# Substitutions in a minibinder against an XkdX family protein

The target was an XkdX family protein with this sequence: MDWFKCINNCFKWGCYTPDDVRKFVGYEKITAEQFKEITGEDFATPSEGTSGTTDGSIGSEQVN

The starting design was a 94-residue minibinder: SLYERATEAILKKYLSKLVKILFKGLAALEAKGAPASKHVHLIEVLVEAHDRLDAKLQALRKAGKSPAVIDRELKKEYIASKKILIREIRKALQ

In silico complex, binder last:
């Protein structure tokens, strides 16, 4: 089970937002360093332009 | 290469369809206030489906198969993975 490869593909293909990827760090499936590698953003930096809210769902609530 | 881009686009197509199904399931779980473990489980089902699709793509590339053959074979895996994901979503909502 390769969480990093799946999340990286989903992000680069527009299936996930940075906020979705941030939730995977919270679930301890990827690291904050992997988050930066995938999104290009620092994990500690709030993402205001791409997430809108951090409402507790994993997935694409902003893209649904 | 054009071949790598064309065959990657096939994986992108089928993974994107599965992610849309996953997000509908996650939204239904959230509406019921389901615990985070059920959300994580459904995402694991998607990661497993991605691993199978990706492994099949890599094997077919190594065998030199055309994009048309790769599409046909990944479609079979996608159909099987979709059935699994829908089943797991229904179980999680019970």
């Amino acid at each position: 089970m390769d969480w990093f490869k799946c999340i990286n593909n989903c992000f680069k293909w527009g299936c996930y937002t940075p906020d979705d990827v941030r939730k995977f760090v919270g679930y301890e499936k990827i690291t904050a360093e992997q988050f930066k590698e995938i999104t290009g953003e620092d994990f500690a930096t709030p993402s205001e332009g791409t997430s809108g809210t951090t409402d507790g769902s994993i997935g694409s609530e902003q893209v649904n | 290469s054009l071949y790598e881009r064309a065959t990657e686009a096939i994986l992108k197509k089928y993974l994107s369809k599965l992610v849309k199904i996953l997000f509908k399931g996650l939204a239904a779980l959230e509406a019921k206030g389901a615990p985070a473990s059920k959300h994580v489980h459904l995402i694991e089902v998607l990661v497993e489906a991605h691993d199978r699709l990706d492994a099949k793509l890599q094997a077919l590339r190594k065998a030199g198969k055309s994009p048309a053959v790769i599409d046909r074979e990944l479609k079979k895996e996608y159909i099987a993975s979709k059935k699994i994901l829908i089943r797991e979503i229904r179980k999680a909502l019970q």

All structures and binding outcomes below were predicted from modelled interfaces, and none was measured.

## Positions along the binder's first and second helices

The first candidate, E30P, was predicted to bind the target far worse than the starting design, which remained the baseline. Glu30, in the binder's first helix, had no consistent contact with the target, yet the proline variant could not be placed on the target with confidence. Proline lacks the backbone amide hydrogen that a helix uses for hydrogen bonding, so the substitution probably disturbed the binder's own fold.

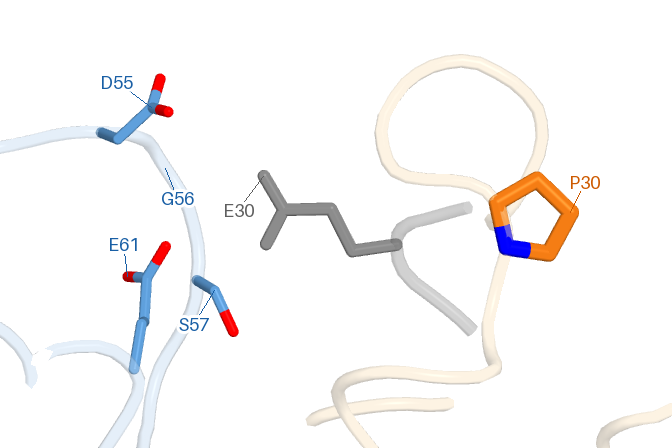
E30P overlaid on the earlier design's pose, with the old side chain in gray, the new one in orange, and target residues Asp55, Gly56, Ser57 and Glu61 in blue. In every panel, a dashed line is a polar contact in that particular model; a bond that most other predictions lack is treated as absent in the text.

Between the baseline and the V47K candidate, the better predicted binder was the baseline. Val47, in the binder's second helix, rested against target Met1, Trp3 and Cys6. Lysine still met Trp3 and Cys6, reached target Asp2 and formed a hydrogen bond to the Met1 backbone. However, Met1 exchanged its contacts with binder Glu44 and Glu48 for contacts with His50 and Asp54, and binder Glu8 lost its salt bridge to target Lys12. A long, charged side chain appeared to suit this largely nonpolar site poorly.

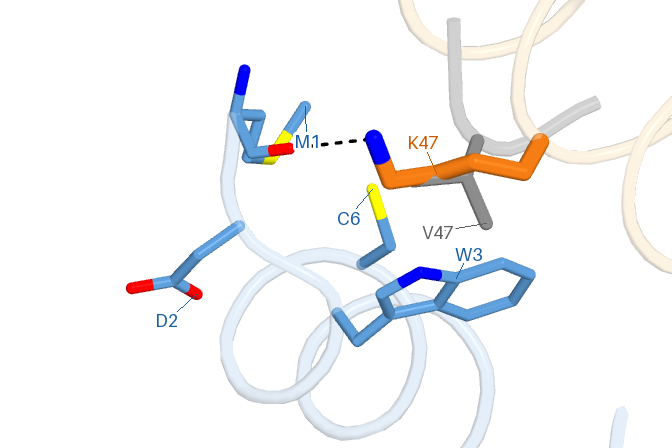
V47K with target residues Met1, Asp2, Trp3 and Cys6.

The predicted binding outlook for L15M was strongly positive, and this candidate became the baseline. Leu15, in the binder's first helix, had touched target Cys10 and Trp13, whereas methionine lay against Trp13 alone. The contacts therefore did not explain the gain. One possibility was that the flexible, unbranched methionine settled against the indole ring with less strain than leucine.

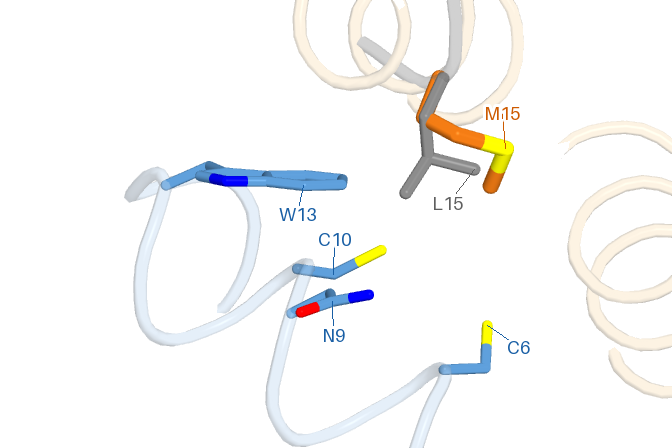
L15M with target residues Cys6, Asn9, Cys10 and Trp13.

## Contacts with the target's Met1 and Trp13

In the models, the D51I candidate seemed to bind much less strongly than the baseline. Asp51, in the binder's second helix, touched target Met1 and formed hydrogen bonds to the backbone of Met1 and Asp2. Isoleucine stayed against Met1 but could not form those bonds, and binder Glu44, Val47 and Glu48 all lost contact with Met1. New contacts appeared between binder Phe23, Ile43 and His50 and target Asp20, Tyr27 and Trp13, respectively, but evidently did not compensate.

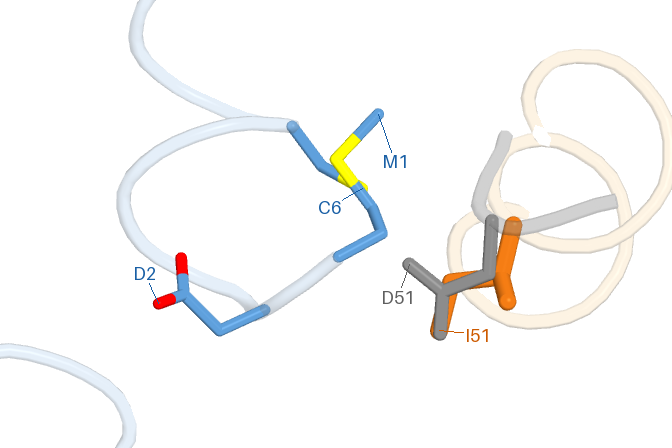
D51I with target residues Met1, Asp2 and Cys6.

For M15F, the computed verdict was much poorer binding. Where binder Met15 met only target Trp13, phenylalanine also reached Cys6 and Cys10, and binder Asp54 gained packing against target Lys5. Broader contact was thus no guarantee of a better design. Both leucine and phenylalanine touched Cys10 and fared much worse than methionine, which suggested that a branched or rigid side chain crowded this site. Met15 was retained.

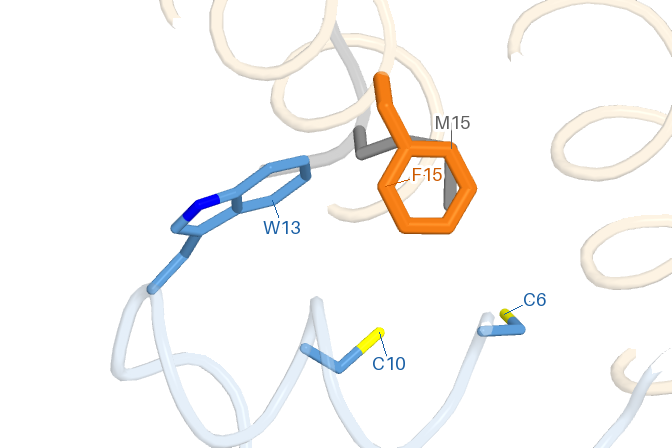
M15F with target residues Cys6, Cys10 and Trp13.

Applied to the baseline, D51M yielded a much looser predicted binder. Like isoleucine, methionine touched target Met1 but gave up the hydrogen bonds from binder Asp51 to the target backbone. Binder Glu44 and Val47 parted from Met1, and binder Glu8 lost its salt bridge to target Lys12, although binder His50 gained contact with target Trp13. The shared result for two differently shaped nonpolar residues suggested that the aspartate held the target's N-terminus in place for neighbouring side chains.

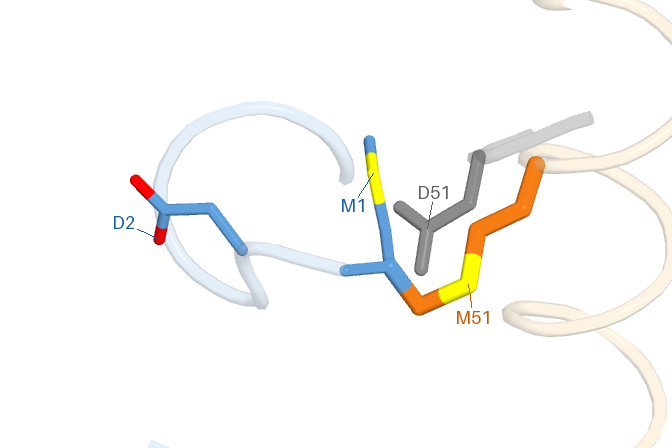
D51M with target residues Met1 and Asp2.

The K12F candidate was predicted to bind the target far worse than the baseline. The binder's own Lys12, in the first helix, lay against target Trp13, and with phenylalanine in its place no reliable arrangement of the complex emerged. Aromatic rings can pack well against tryptophan, but a bulky, wholly nonpolar ring may have been a poor match for this position.

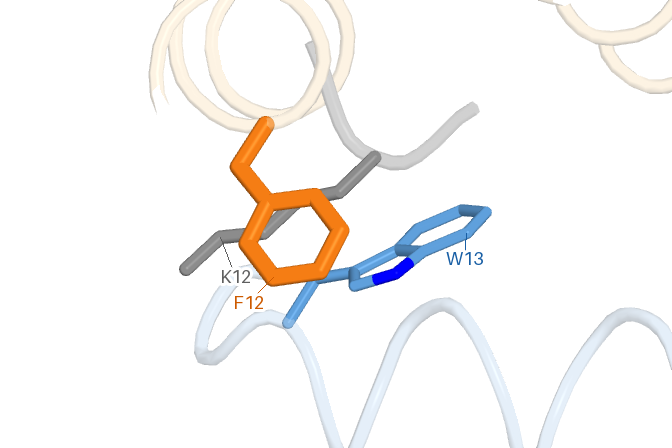
K12F with target residue Trp13.

## Polar contacts with the target's Asn9, Lys29 and Lys12

Of the baseline and the H50F candidate, the baseline was by far the better binder in the predictions. His50, in the binder's second helix, packed against target Lys5 and Cys6 and formed a hydrogen bond to Asn9. The variant's position on the target was uncertain, so its contacts could not be assigned. Phenylalanine preserved a flat ring but lacked the nitrogen atoms of histidine, making loss of the bond to Asn9 a plausible cause.

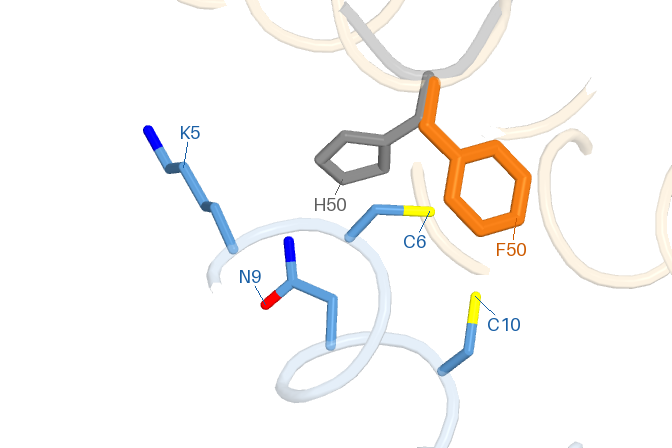
H50F overlaid on the earlier design's pose, with target residues Lys5, Cys6, Asn9 and Cys10.

For E44W, the computed binding outlook was strongly negative. Glu44, in the binder's second helix, lay against target Met1 and Trp3 while forming a salt bridge with target Lys29. Tryptophan preserved the contacts with Met1 and Trp3 but had no charge to offer the lysine. The salt bridge therefore seemed to be a contribution that a larger nonpolar surface could not replace.

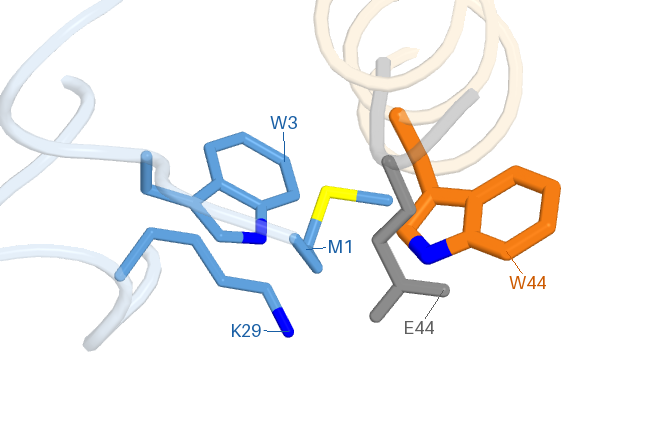
E44W with target residues Met1, Trp3 and Lys29.

The E44M candidate appeared, as modelled, to bind much less strongly than the baseline. It gave no dependable bound structure, leaving open whether the contacts with target Met1 and Trp3 survived. Methionine is much closer to glutamate in size than tryptophan is, so the two results together pointed to the missing charge opposite target Lys29 more than to excess bulk.

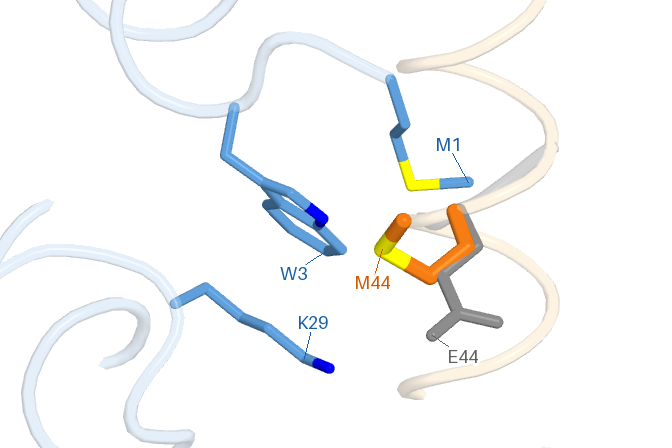
E44M overlaid on the earlier design's pose, with target residues Met1, Trp3 and Lys29.

The prediction for E8F came down to much poorer binding. Glu8, in the binder's first helix, formed a salt bridge with target Lys12 and engaged target Trp13 through both a hydrogen bond and packing. The phenylalanine variant could not be positioned reliably. Its ring could supply neither polar interaction, which probably accounted for the decline.

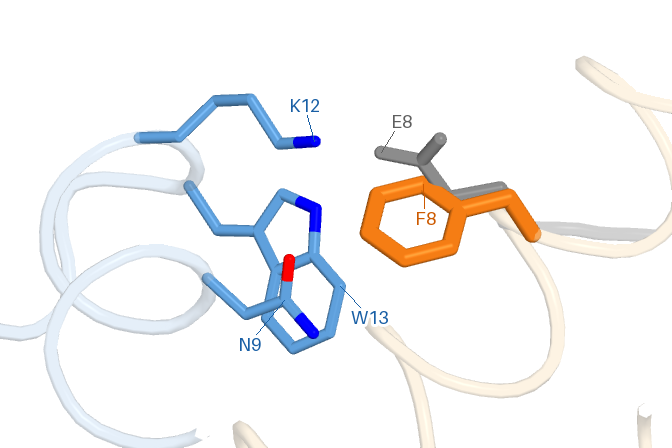
E8F overlaid on the earlier design's pose, with target residues Asn9, Lys12 and Trp13.

## Around the target's cysteines and aromatic residues

Introducing S16I yielded a binder predicted to be about equivalent to the baseline. Ser16, in the binder's first helix, only grazed target Cys15, and isoleucine did the same. The position seemed to lie at the margin of the interface, where a larger nonpolar side chain found little to engage. Serine was kept.

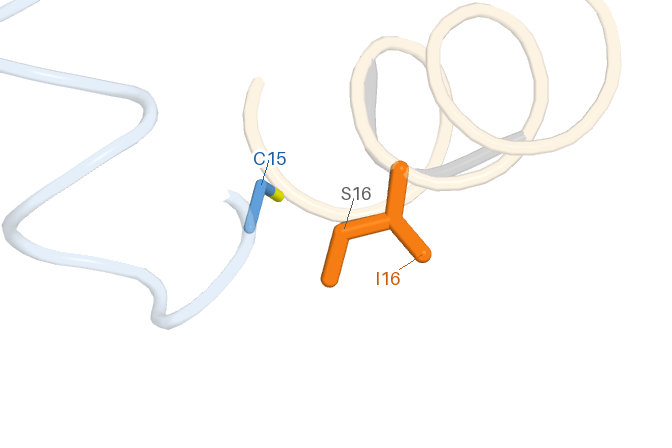
S16I with target residue Cys15, the earlier binder overlaid on the new pose.

The H50D candidate was computed to bind the target far worse than the baseline. No trustworthy complex was obtained to compare with the contacts of binder His50 at target Lys5, Cys6 and Asn9. Aspartate can accept hydrogen bonds, but it is shorter than histidine, negatively charged and without a ring. Taken with H50F, this suggested that the site needed packing surface and hydrogen bonding in the same side chain.

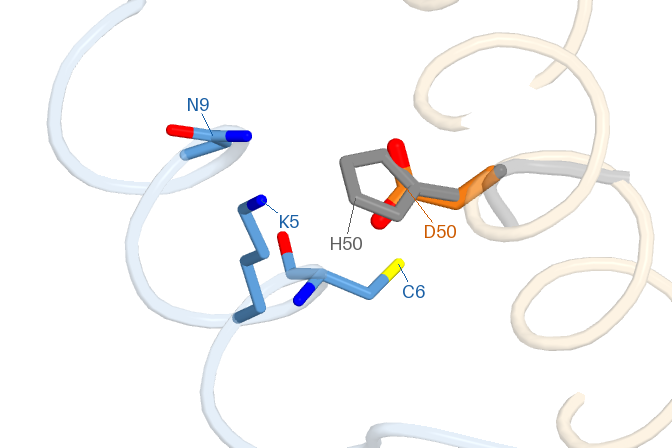
H50D overlaid on the earlier design's pose, with target residues Lys5, Cys6 and Asn9.

When V47H was set against the baseline, the better predicted binder was the baseline, by a wide margin. Histidine kept the contacts of binder Val47 with target Met1, Trp3 and Cys6, extended to Ile7 and Phe24, and formed a hydrogen bond to target Tyr16. Meanwhile, binder Asp51 lost its hydrogen bond to the Met1 backbone. As with lysine, a larger and more polar residue may have been costly to bury and may have unsettled the target's N-terminus.

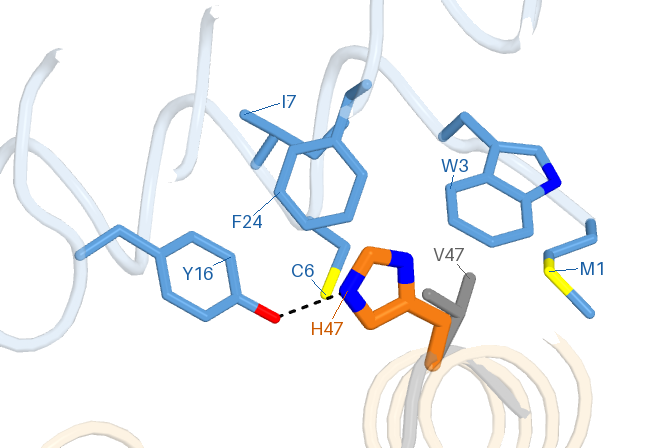
V47H with target residues Met1, Trp3, Cys6, Ile7, Tyr16 and Phe24, the earlier binder overlaid on the new pose.

The modelled binding outlook for I43Y was positive, and the substitution joined L15M in a new baseline. Ile43, in the binder's second helix, sat against target Trp3 and Phe24. Tyrosine maintained these contacts and also reached target Tyr27. Its longer, aromatic side chain probably covered this cluster of rings more fully, and it did so without displacing other interactions.

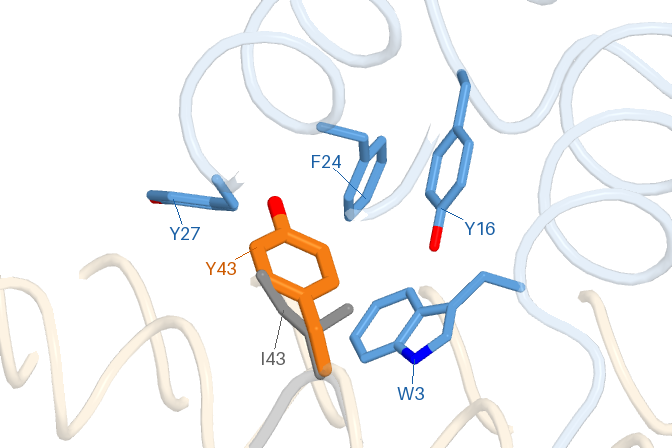
I43Y with target residues Trp3, Tyr16, Phe24 and Tyr27.

## The binder's first helix beside the target's Trp13

The K12H candidate seemed, by prediction, to bind about as strongly as the baseline and was not carried forward. Histidine rested against target Trp13, as binder Lys12 had. Set beside the phenylalanine result on the preceding baseline, this suggested that a ring was acceptable here if it was smaller or more polar, although the contacts did not show which property mattered.

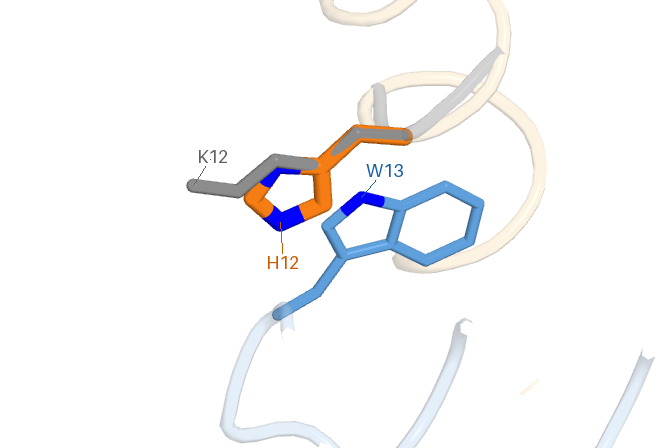
K12H with target residue Trp13.

For E8K, the predicted result was much poorer binding. The substitution reversed the charge of binder Glu8, which had paired with target Lys12 and formed a hydrogen bond to Trp13 while packing against it. The models gave no convincing placement for the variant. Repulsion between the two lysines may have contributed, but uncharged phenylalanine had also fared badly, so loss of the carboxylate was the simpler explanation for both.

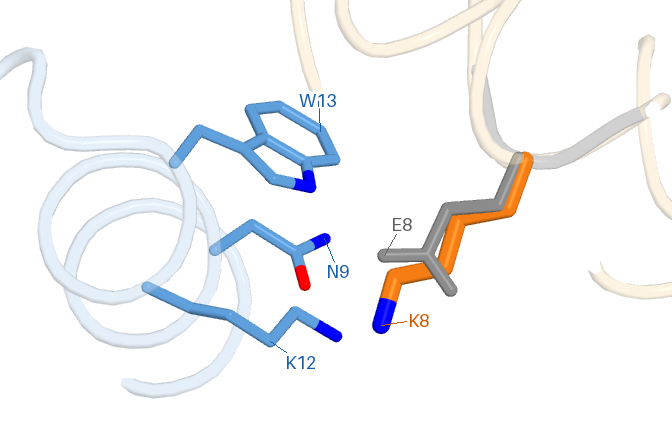
E8K overlaid on the earlier design's pose, with target residues Asn9, Lys12 and Trp13.

## The interface as a whole

The best design of the series carried L15M and I43Y and was predicted, with a confidently modelled interface, to bind far better than the starting design.

Its sequence was: SLYERATEAILKKYMSKLVKILFKGLAALEAKGAPASKHVHLYEVLVEAHDRLDAKLQALRKAGKSPAVIDRELKKEYIASKKILIREIRKALQ

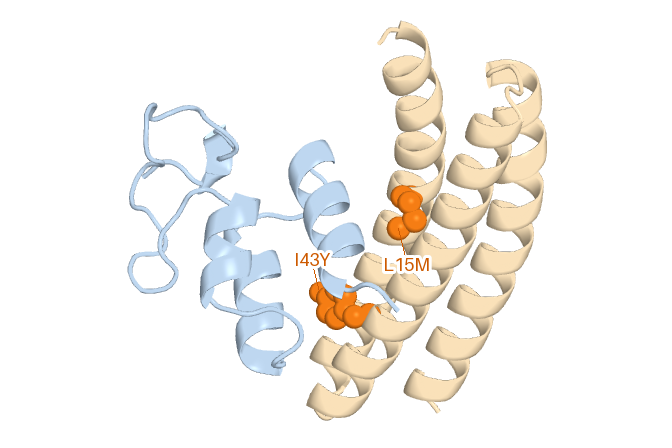
The whole final complex, with the target in pale blue, the binder in pale orange, and the side chains introduced by L15M and I43Y as orange spheres.

On the binder's first helix, the predictions favored side chains gathered around target Trp13. Position 15 did best with a flexible methionine, and position 8 with a glutamate able to engage both Trp13 and target Lys12. Binder position 12 accepted lysine or histidine, and position 16 accepted serine or isoleucine.

On the second helix, the predictions favored tyrosine at position 43 against target Trp3, Phe24 and Tyr27, and a small nonpolar valine at position 47 against target Met1, Trp3 and Cys6. Around these they favored specific polar pairings: binder Glu44 with target Lys29, binder His50 with target Asn9, and binder Asp51 with the target's N-terminal backbone. Binder Leu11, Val19, Phe23, Val40, Glu48 and Asp54 also contacted the target but were never varied, so their preferences remained unknown.

The predictions disfavored proline within the first helix, phenylalanine at binder positions 12 and 15, larger polar residues at position 47, and every replacement tried for binder Glu8, Glu44, His50 or Asp51. Overall, they favored a binder that fitted the target's aromatic side chains closely while keeping the surrounding salt bridges and hydrogen bonds intact.